# Editing a helical minibinder against an R3H domain-containing protein

The target, all or part of an R3H domain-containing protein from an Acidobacteriota bacterium: MSEFDDRVINFLQDVTGAMGLTLDVATEETPDHVRLNLTGEGADVFLRRKGEPLDALQVIVNTAFRREDRGERHYVVDVQGFRKEQDEELRTKARELAAKVQASGEEEELGPLNPYARRIVHLAVAENPAVTTESFGEDLLKTIVISLKRA

The starting binder, 78 residues long: DEEEEEEKEDKGFDKLEDKLVKKERKIVKKNKEDDKVSDAEIIIIVFKEVIKELAKKGIDPPEAFVVYILKKAIKDYL

A model of the two together, with the target as the first chain:
């Protein structure tokens, strides 16, 4: 229930409508953001070039509302679940590497990753009590090393 | 001189971008002086005017290009 959500949705529909598209916007609440997922005929234009147009749309939304008080509410703009699917693929990869480390005893690396992606990996690996993670690097993009926990 | 010739060729495409960005900046400046116009409304006005300009030149803008130009211009002035 949010009047502000409606304003963001209407803005997205105004932008995409000006492009000649009629897109539906579905809202999904998560613990740390509201996902606004665009679907409909032509929506896949935002997924060309590995999602570069979708990234631009995200920036436009952030800019349009940056001066307004939306509390702690953050919006993630998605198209056909593209970002959601990328996150799940990362979780799956992290789980696979954790299992590989558990079985072989040899370390694995995943990265470089931004802080958001690293949190996804850390949480996914933490599901496996036999392994641990450690981030290496001094930059915003760091590599995660997955290794056996020492007993 | 080869470096200058390559720069001139790139400037052909960049000239169109520059003209659109200048038009965007004028629209932002005019509307931002009016406290009753929100940033979101300004962005919509700019977006529609850029699309009109491309249509006048017979250019079917790739959907990403229009959004990219708005991102580039608006970020600096809103």
């Amino acid at each position: 229930m949010s009047e502000f959500d409606d304003r963001v949705i209407n803005f997205l529909q105004d932008v995409t409508g000006a492009m000649g598209l009629t897109l539906d916007v579905a809202t999904e609440e998560t613990p740390d953001h509201v996902r606004l997922n665009l679907t409909g005929e032509g929506a896949d234009v935002f997924l060309r070039r590995k999602g570069e147009p979708l990234d631009a749309l995200q920036v436009i939304v952030n800019t349009a509302f940056r001066r307004e008080d939306r509390g702690e509410r953050h919006y993630v703009v998605d198209v056909q679940g593209f970002r959601k699917e990328q996150d799940e693929e990362l979780r799956t990869k992290a789980r696979e590497l954790a299992a590989k480390v558990q079985a072989s005893g040899e370390e694995e690396e995943l990265g470089p990753l931004n802080p958001y992606a690293r949190r996804i990996v850390h949480l996914a690996v933490a599901e496996n009590p036999a392994v641990t993670t450690e981030s290496f690097g001094e930059d915003l993009l760091k590599t995660i090393v997955i290794s056996l926990k020492r007993a | 001189d080869e470096e200058e010739e390559e720069e001139k060729e790139d400037k052909g495409f960049d000239k169109l971008e520059d003209k659109l960005v200048k038009k965007e900046r004028k629209i932002v400046k005019k509307n931002k002086e009016d406290d009753k116009v929100s940033d979101a409304e300004i962005i919509i006005i700019v977006f529609k005017e850029v699309i009109k300009e491309l249509a006048k030149k017979g250019i079917d803008p790739p959907e990403a290009f229009v959004v990219y130009i708005l991102k580039k211009a608006i970020k600096d002035y809103l």

The target site is a mostly helical, hydrophobic surface that includes Phe11, Val15, Met19, Phe46, Pro53, Ile60 and Ala64, bordered by loops carrying Arg48, Arg49, Arg66 and Arg67. The binder meets it mainly with helices 2 and 3.

All structures and outcomes here are computed predictions, not measurements. Each step edits the baseline, the best binder so far, and its edits are carried forward only if they improve on it.

## 1. Phe65Tyr and Tyr68Leu

In binder helix 3, Phe65 has no stable contact and Tyr68 grazes target Glu52 and Ala56. Would the Phe65Tyr, Tyr68Leu variant be predicted to bind better or worse than the baseline?

Far better, and it becomes the baseline. Tyr65 rests against target Arg49, Leu68 meets target Glu52, and their neighbours gain hydrophobic contacts. The helix probably seats better, though neither edit can be credited alone.

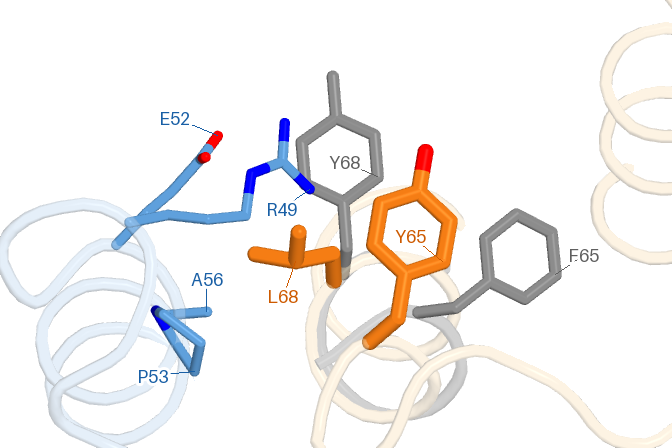
Phe65Tyr and Tyr68Leu, with old side chains gray, new ones orange, and target Arg49, Glu52, Pro53 and Ala56 blue. These views use one predicted model apiece and draw its polar contacts as dashes; the text counts only contacts that most of the models share.

## 2. Asp39Val

Binder Asp39, in helix 2, touches target Ala64 and forms a salt bridge with target Arg67. What does Asp39Val do to the modelled interaction?

It loosens it greatly, leaving no reliable bound structure. Valine probably suits this polar edge poorly, having neither charge nor side-chain hydrogen bonding.

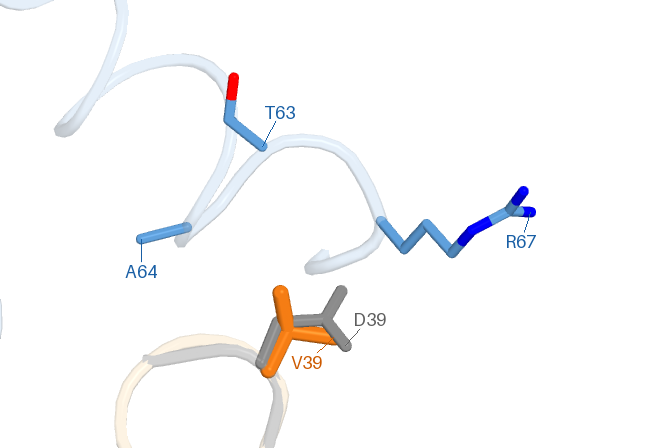
Asp39Val with target Thr63, Ala64 and Arg67.

## 3. Ala64Leu

Binder Ala64, in helix 3, sits against target Val45, Phe46 and Pro53. Would Ala64Leu disrupt predicted binding?

Yes, it weakens. Leucine keeps target Pro53 but trades Val45 and Phe46 for Arg49, suggesting that a bulky hydrophobic group cannot settle where alanine does.

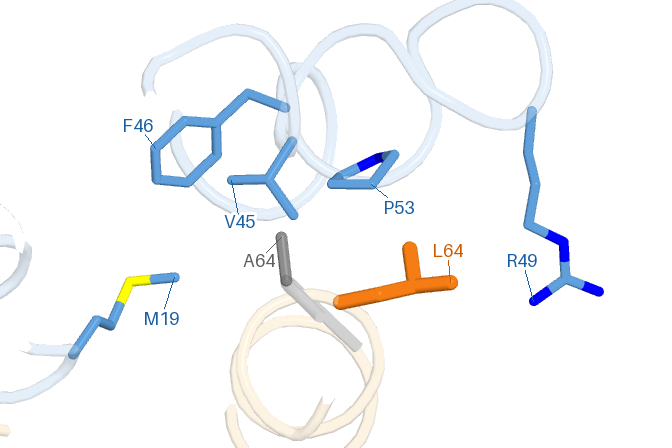
Ala64Leu with target Val45, Phe46, Arg49 and Pro53.

## 4. Ala40Phe

Binder Ala40, in helix 2, touches target Phe11 and Phe65. Is the Ala40Phe variant expected to bind less or more avidly than the baseline?

Far less avidly, with no dependable placement on the target. There is probably too little room for a ring beside the target's phenylalanines.

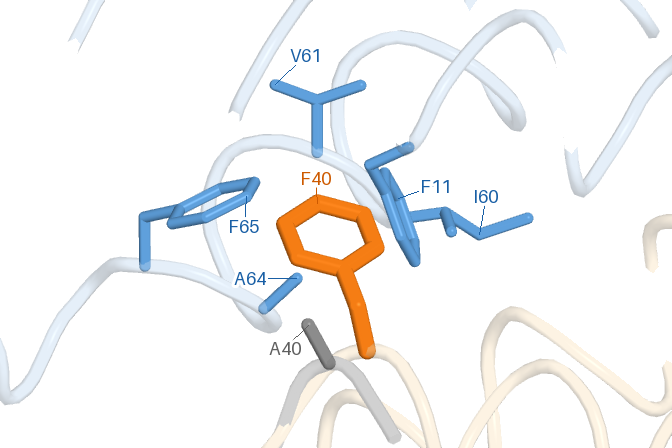
Ala40Phe, laid onto the earlier design's pose, with target Phe11, Ala64 and Phe65.

## 5. Leu68Lys

Binder Leu68 lies against target Glu52. Would Leu68Lys make predicted binding better or worse?

Far worse, and the bound structure becomes uncertain. Although lysine could pair with glutamate, this position seems to value leucine's nonpolar packing more.

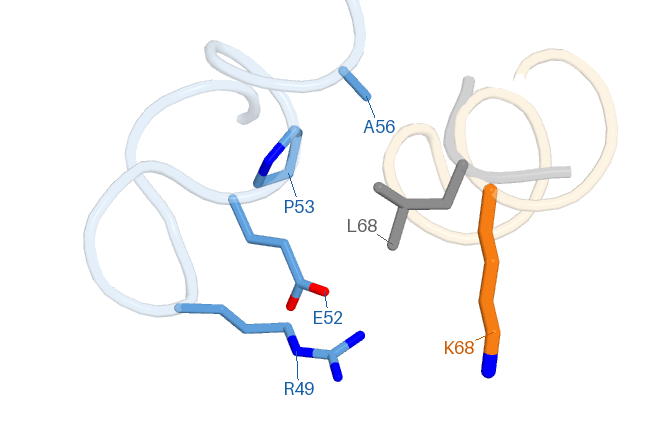
Leu68Lys, laid onto the earlier design's pose, with target Arg49, Glu52 and Pro53.

## 6. Val67Ala

Binder Val67, in helix 3, nestles against target Met19, Phe46 and Pro53. What does Val67Ala do to the computed interaction?

It loosens it sharply. Alanine only brushes target Pro53, Ala56 and Ile60, and binder Val66 loses target Met19. Removing two methyl groups likely leaves this hydrophobic patch underfilled.

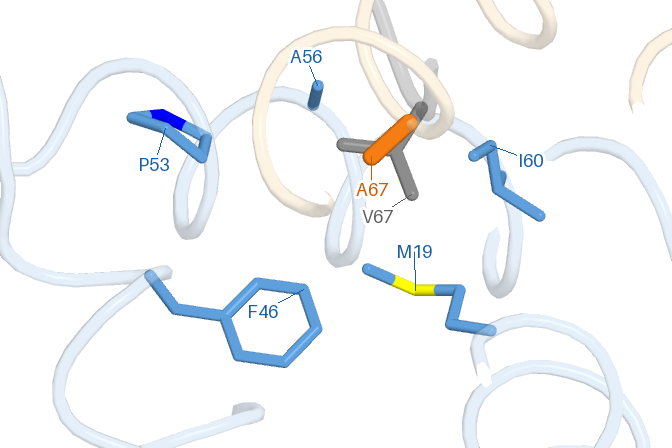
Val67Ala with target Met19, Phe46, Pro53 and Ile60.

## 7. Ile43His

Binder Ile43, in helix 2, contacts target Phe11, Thr63 and Ala64. Would Ile43His disrupt modelled binding?

Yes, severely, and no trustworthy complex emerges. A flat, polar ring is probably a poor substitute for a branched hydrocarbon on this largely nonpolar surface.

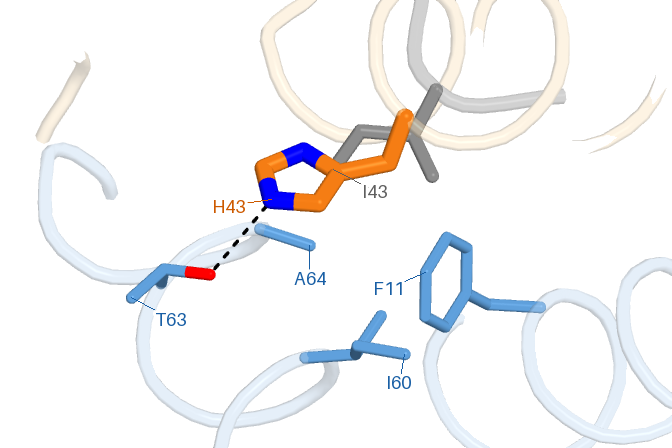
Ile43His with target Phe11, Thr63 and Ala64.

## 8. Ala40Ile, Ile44Leu, Tyr65Asp and Ile74Leu

In binder helix 2, Ala40 touches target Phe11 and Phe65, and Ile44 touches target Phe11, Asp14 and Val15. In helix 3, Tyr65 meets target Arg49, and Ile74 meets target Ile60 and Thr63. With all four edits, is the variant predicted to bind less or more avidly?

Far less avidly, without a reliable bound arrangement. Crowding at binder position 40 would fit step 4, but any of the edits could contribute.

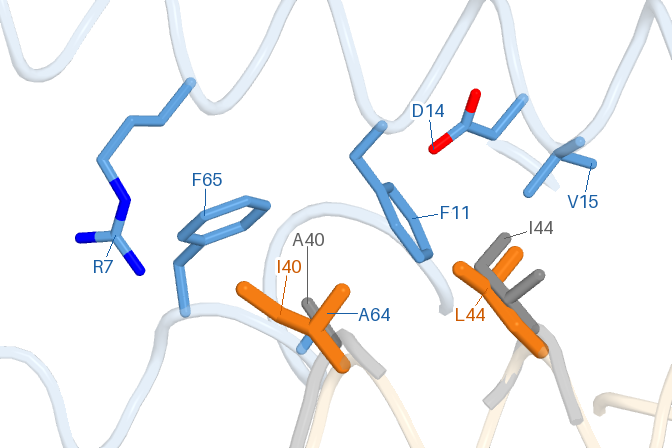
Ala40Ile and Ile44Leu with target Phe11, Asp14, Val15 and Phe65.

## 9. Ile51Tyr and Ala64Ile

Binder Ile51, in helix 2, touches target Ala18, while binder Ala64 meets target Val45, Phe46 and Pro53. Would Ile51Tyr with Ala64Ile make computed binding better or worse?

Far worse. Tyr51 lies against target Met19, and Ile64 exchanges target Val45 and Phe46 for Arg48. This echoes step 3, though the tyrosine may share the blame.

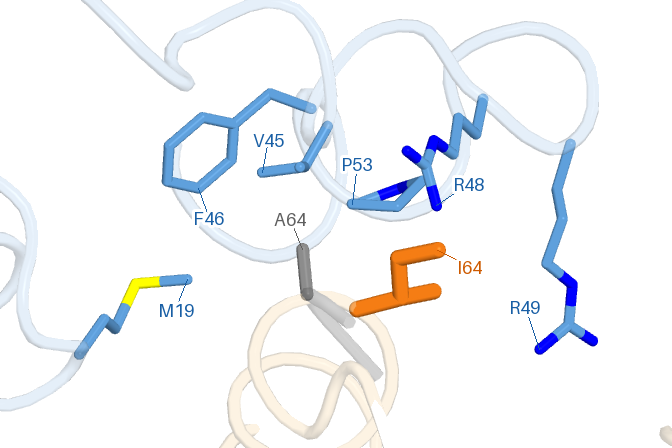
Ala64Ile with target Val45, Phe46, Arg48 and Pro53.

## 10. Ala40Ile and Lys71Tyr

Binder Ala40 faces target Phe11 and Phe65, while Lys71, in helix 3, lies along target Ala56, Val59 and Ile60. What do Ala40Ile and Lys71Tyr do to the predicted interaction?

They loosen it greatly. Tyr71 keeps the same partners and Ile40 adds target Ala64, but binder Asp39, Ile43 and Ile44 all lose some packing. Extra bulk may wedge helix 2 away.

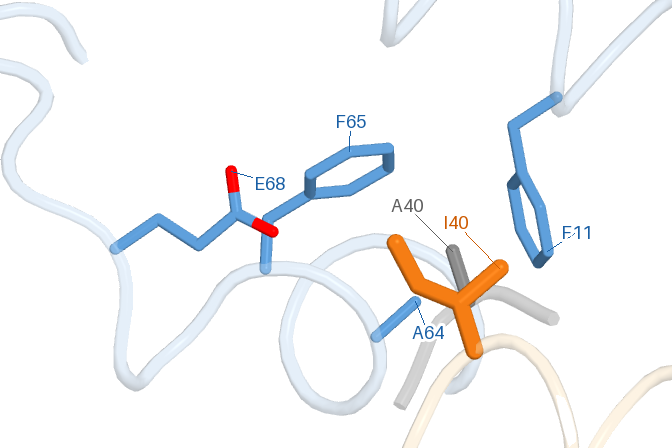
Ala40Ile with target Phe11, Ala64 and Phe65.

## 11. Glu7Ala

Binder Glu7, in helix 1, makes no lasting target contact. Would Glu7Ala disrupt predicted binding?

No, it enhances it, and the edit joins the baseline. Ala7 also lacks a steady partner. Elsewhere, binder Val67 gains target Ala56, and binder Lys32 is no longer near the like-charged target Arg67. Direct contacts do not explain the gain.

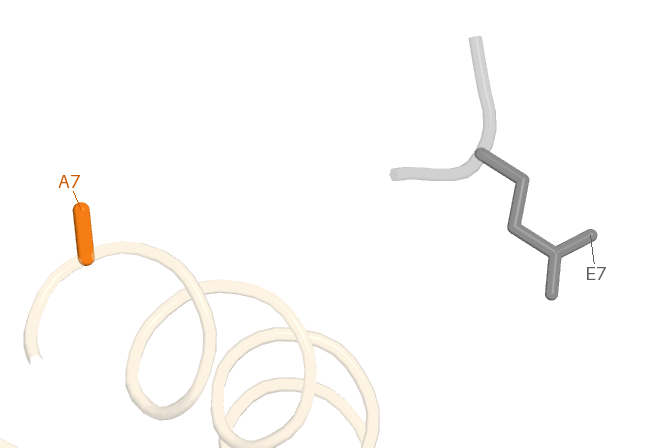
Glu7Ala, with the old binder laid onto the new pose and no target residue near enough to draw.

## 12. Ile43Trp

Binder Ile43 still rests on target Phe11, Thr63 and Ala64. Is the Ile43Trp variant expected to bind less or more avidly?

Far less avidly. Tryptophan retains only target Ala64, and binder Leu78 loses its backbone hydrogen bond to target Arg66. The ring system is probably too large to sit as isoleucine does.

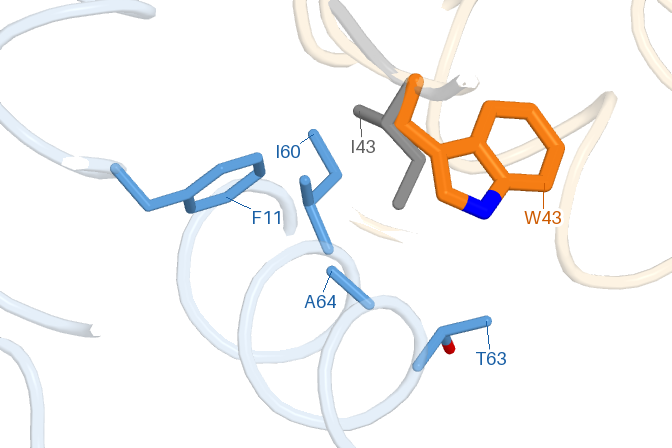
Ile43Trp with target Phe11, Thr63 and Ala64.

## 13. Asp1Gly, Phe47Leu, Ala64Asp and Lys71Ala

The binder's terminal Asp1 has no steady partner, and Phe47, in helix 2, covers target Val15, Ala18 and Met19. Binder Ala64 touches target Val45, Phe46 and Pro53, and binder Lys71 touches target Ala56 and Val59. Would the four edits make modelled binding better or worse?

Better, and all four enter the baseline. Asp64 keeps target Val45 and Pro53 and forms salt bridges with target Arg48 and Arg49. Leu47 retains target Val15 and Ala18, while Ala71 adds target Ile60. Charge pairing is a plausible reason, but no edit is isolated.

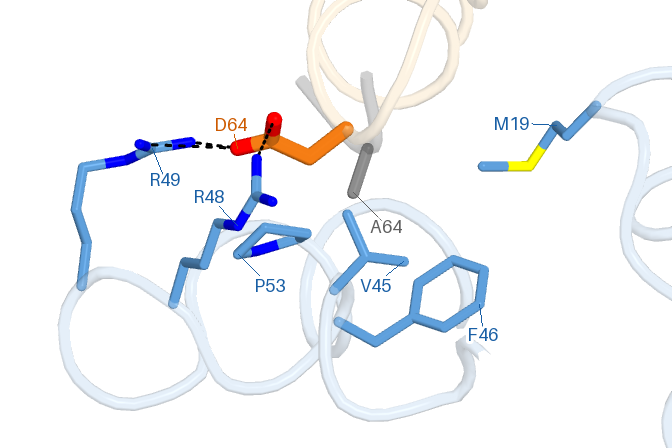
Ala64Asp with target Val45, Arg48, Arg49 and Pro53.

## 14. Ile43Ala and Leu78Gly

Binder Ile43 contacts target Phe11, Thr63 and Ala64. The binder's terminal Leu78 touches target Thr63 and makes a backbone hydrogen bond to target Arg66. What do Ile43Ala and Leu78Gly do to the computed interaction?

They loosen it greatly. Ala43 reaches only target Phe11, and Gly78 merely skims target Arg66. Lost hydrophobic packing at either or both positions likely outweighs new contacts at binder Ala40.

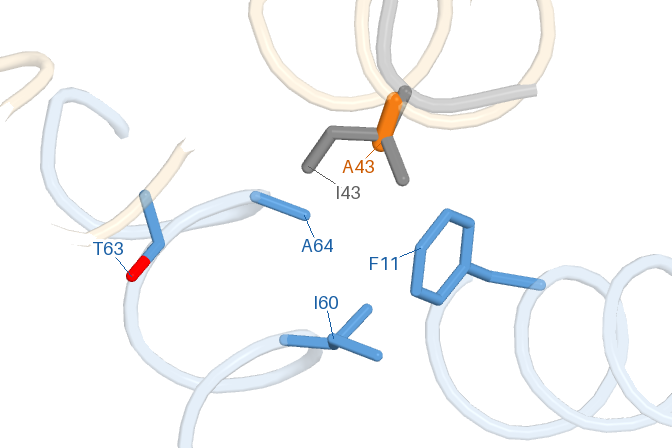
Ile43Ala with target Phe11, Thr63 and Ala64.

## 15. Asp39Val, Ala40Leu, Leu47His and Ala71Ile

Binder Asp39 meets target Ala64 and Arg67, and binder Ala40 meets target Phe11. Binder Leu47 covers target Val15 and Ala18, and binder Ala71 faces target Ala56, Val59 and Ile60. Would these edits disrupt predicted binding?

Yes, severely, leaving no convincing complex. Asp39Val is already damaging alone in step 2, so little can be inferred about the others.

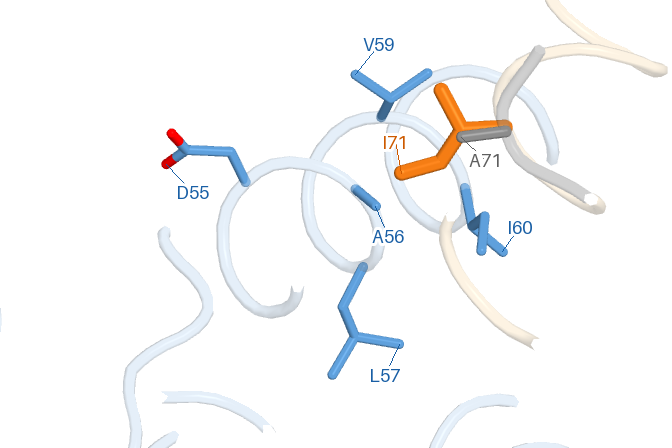
Ala71Ile, laid onto the earlier design's pose, with target Ala56, Val59 and Ile60.

## 16. Asp39Asn, Glu63Pro, Val67Ala and Lys75Glu

Binder Asp39 pairs with target Arg67. In the binder's loops, Glu63 pairs with target Arg48 and Lys75 touches target Val59. Binder Val67 contacts target Met19, Phe46, Pro53, Ala56 and Ile60. Is this variant expected to bind less or more avidly?

About equally avidly, so the baseline stands. Both salt bridges go and Ala67 makes only glancing contact. However, Pro63 settles against target Met19, Leu21, Val45 and Phe46, while binder Asn39 hydrogen-bonds to the backbone of target Thr63. Binder Glu75 keeps target Val59. Proline may replace the packing that valine supplied.

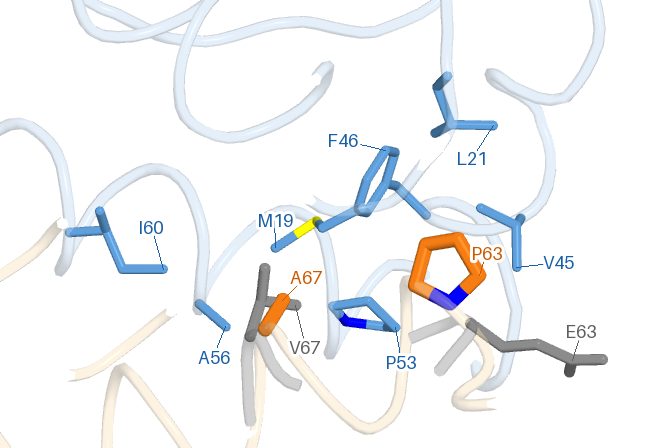
Val67Ala and Glu63Pro with target Met19, Leu21, Val45 and Phe46.

## What this target wants

The best design comes from step 13 and is predicted to bind far better than the start. It carries Asp1Gly, Glu7Ala, Phe47Leu, Ala64Asp, Phe65Tyr, Tyr68Leu and Lys71Ala.

Its sequence: GEEEEEAKEDKGFDKLEDKLVKKERKIVKKNKEDDKVSDAEIIIIVLKEVIKELAKKGIDPPEDYVVLILAKAIKDYL

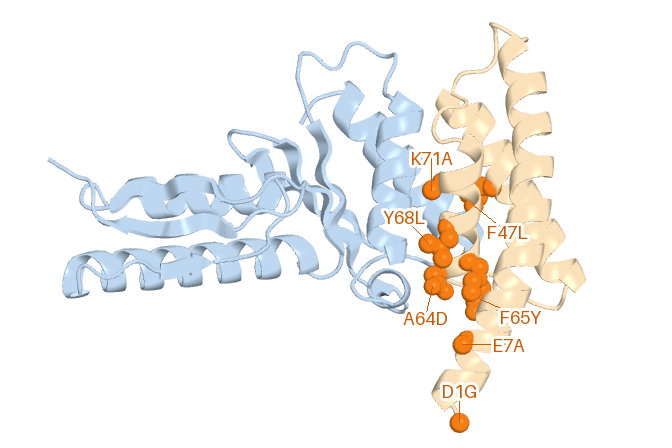
The final complex, target pale blue and binder pale orange, with side chains that differ from the start as orange spheres.

The predictions favor a closely fitted hydrophobic centre on the binder: small Ala40 and branched Ile43 against target Phe11, and Val67 against target Met19 and Phe46, unless a neighbour supplies similar packing. Binder Leu47, Leu68 and Ala71 extend this surface, though each arrives with other edits. At the rim, the predictions favor a polar residue at binder position 39, near target Arg67, and appear to favor aspartate at binder position 64, facing target Arg48 and Arg49.

They argue against bulk at binder position 40, large hydrophobic groups at 64, histidine or tryptophan at 43, valine at 39, lysine at 68, and trimming the central isoleucine or valine without compensation.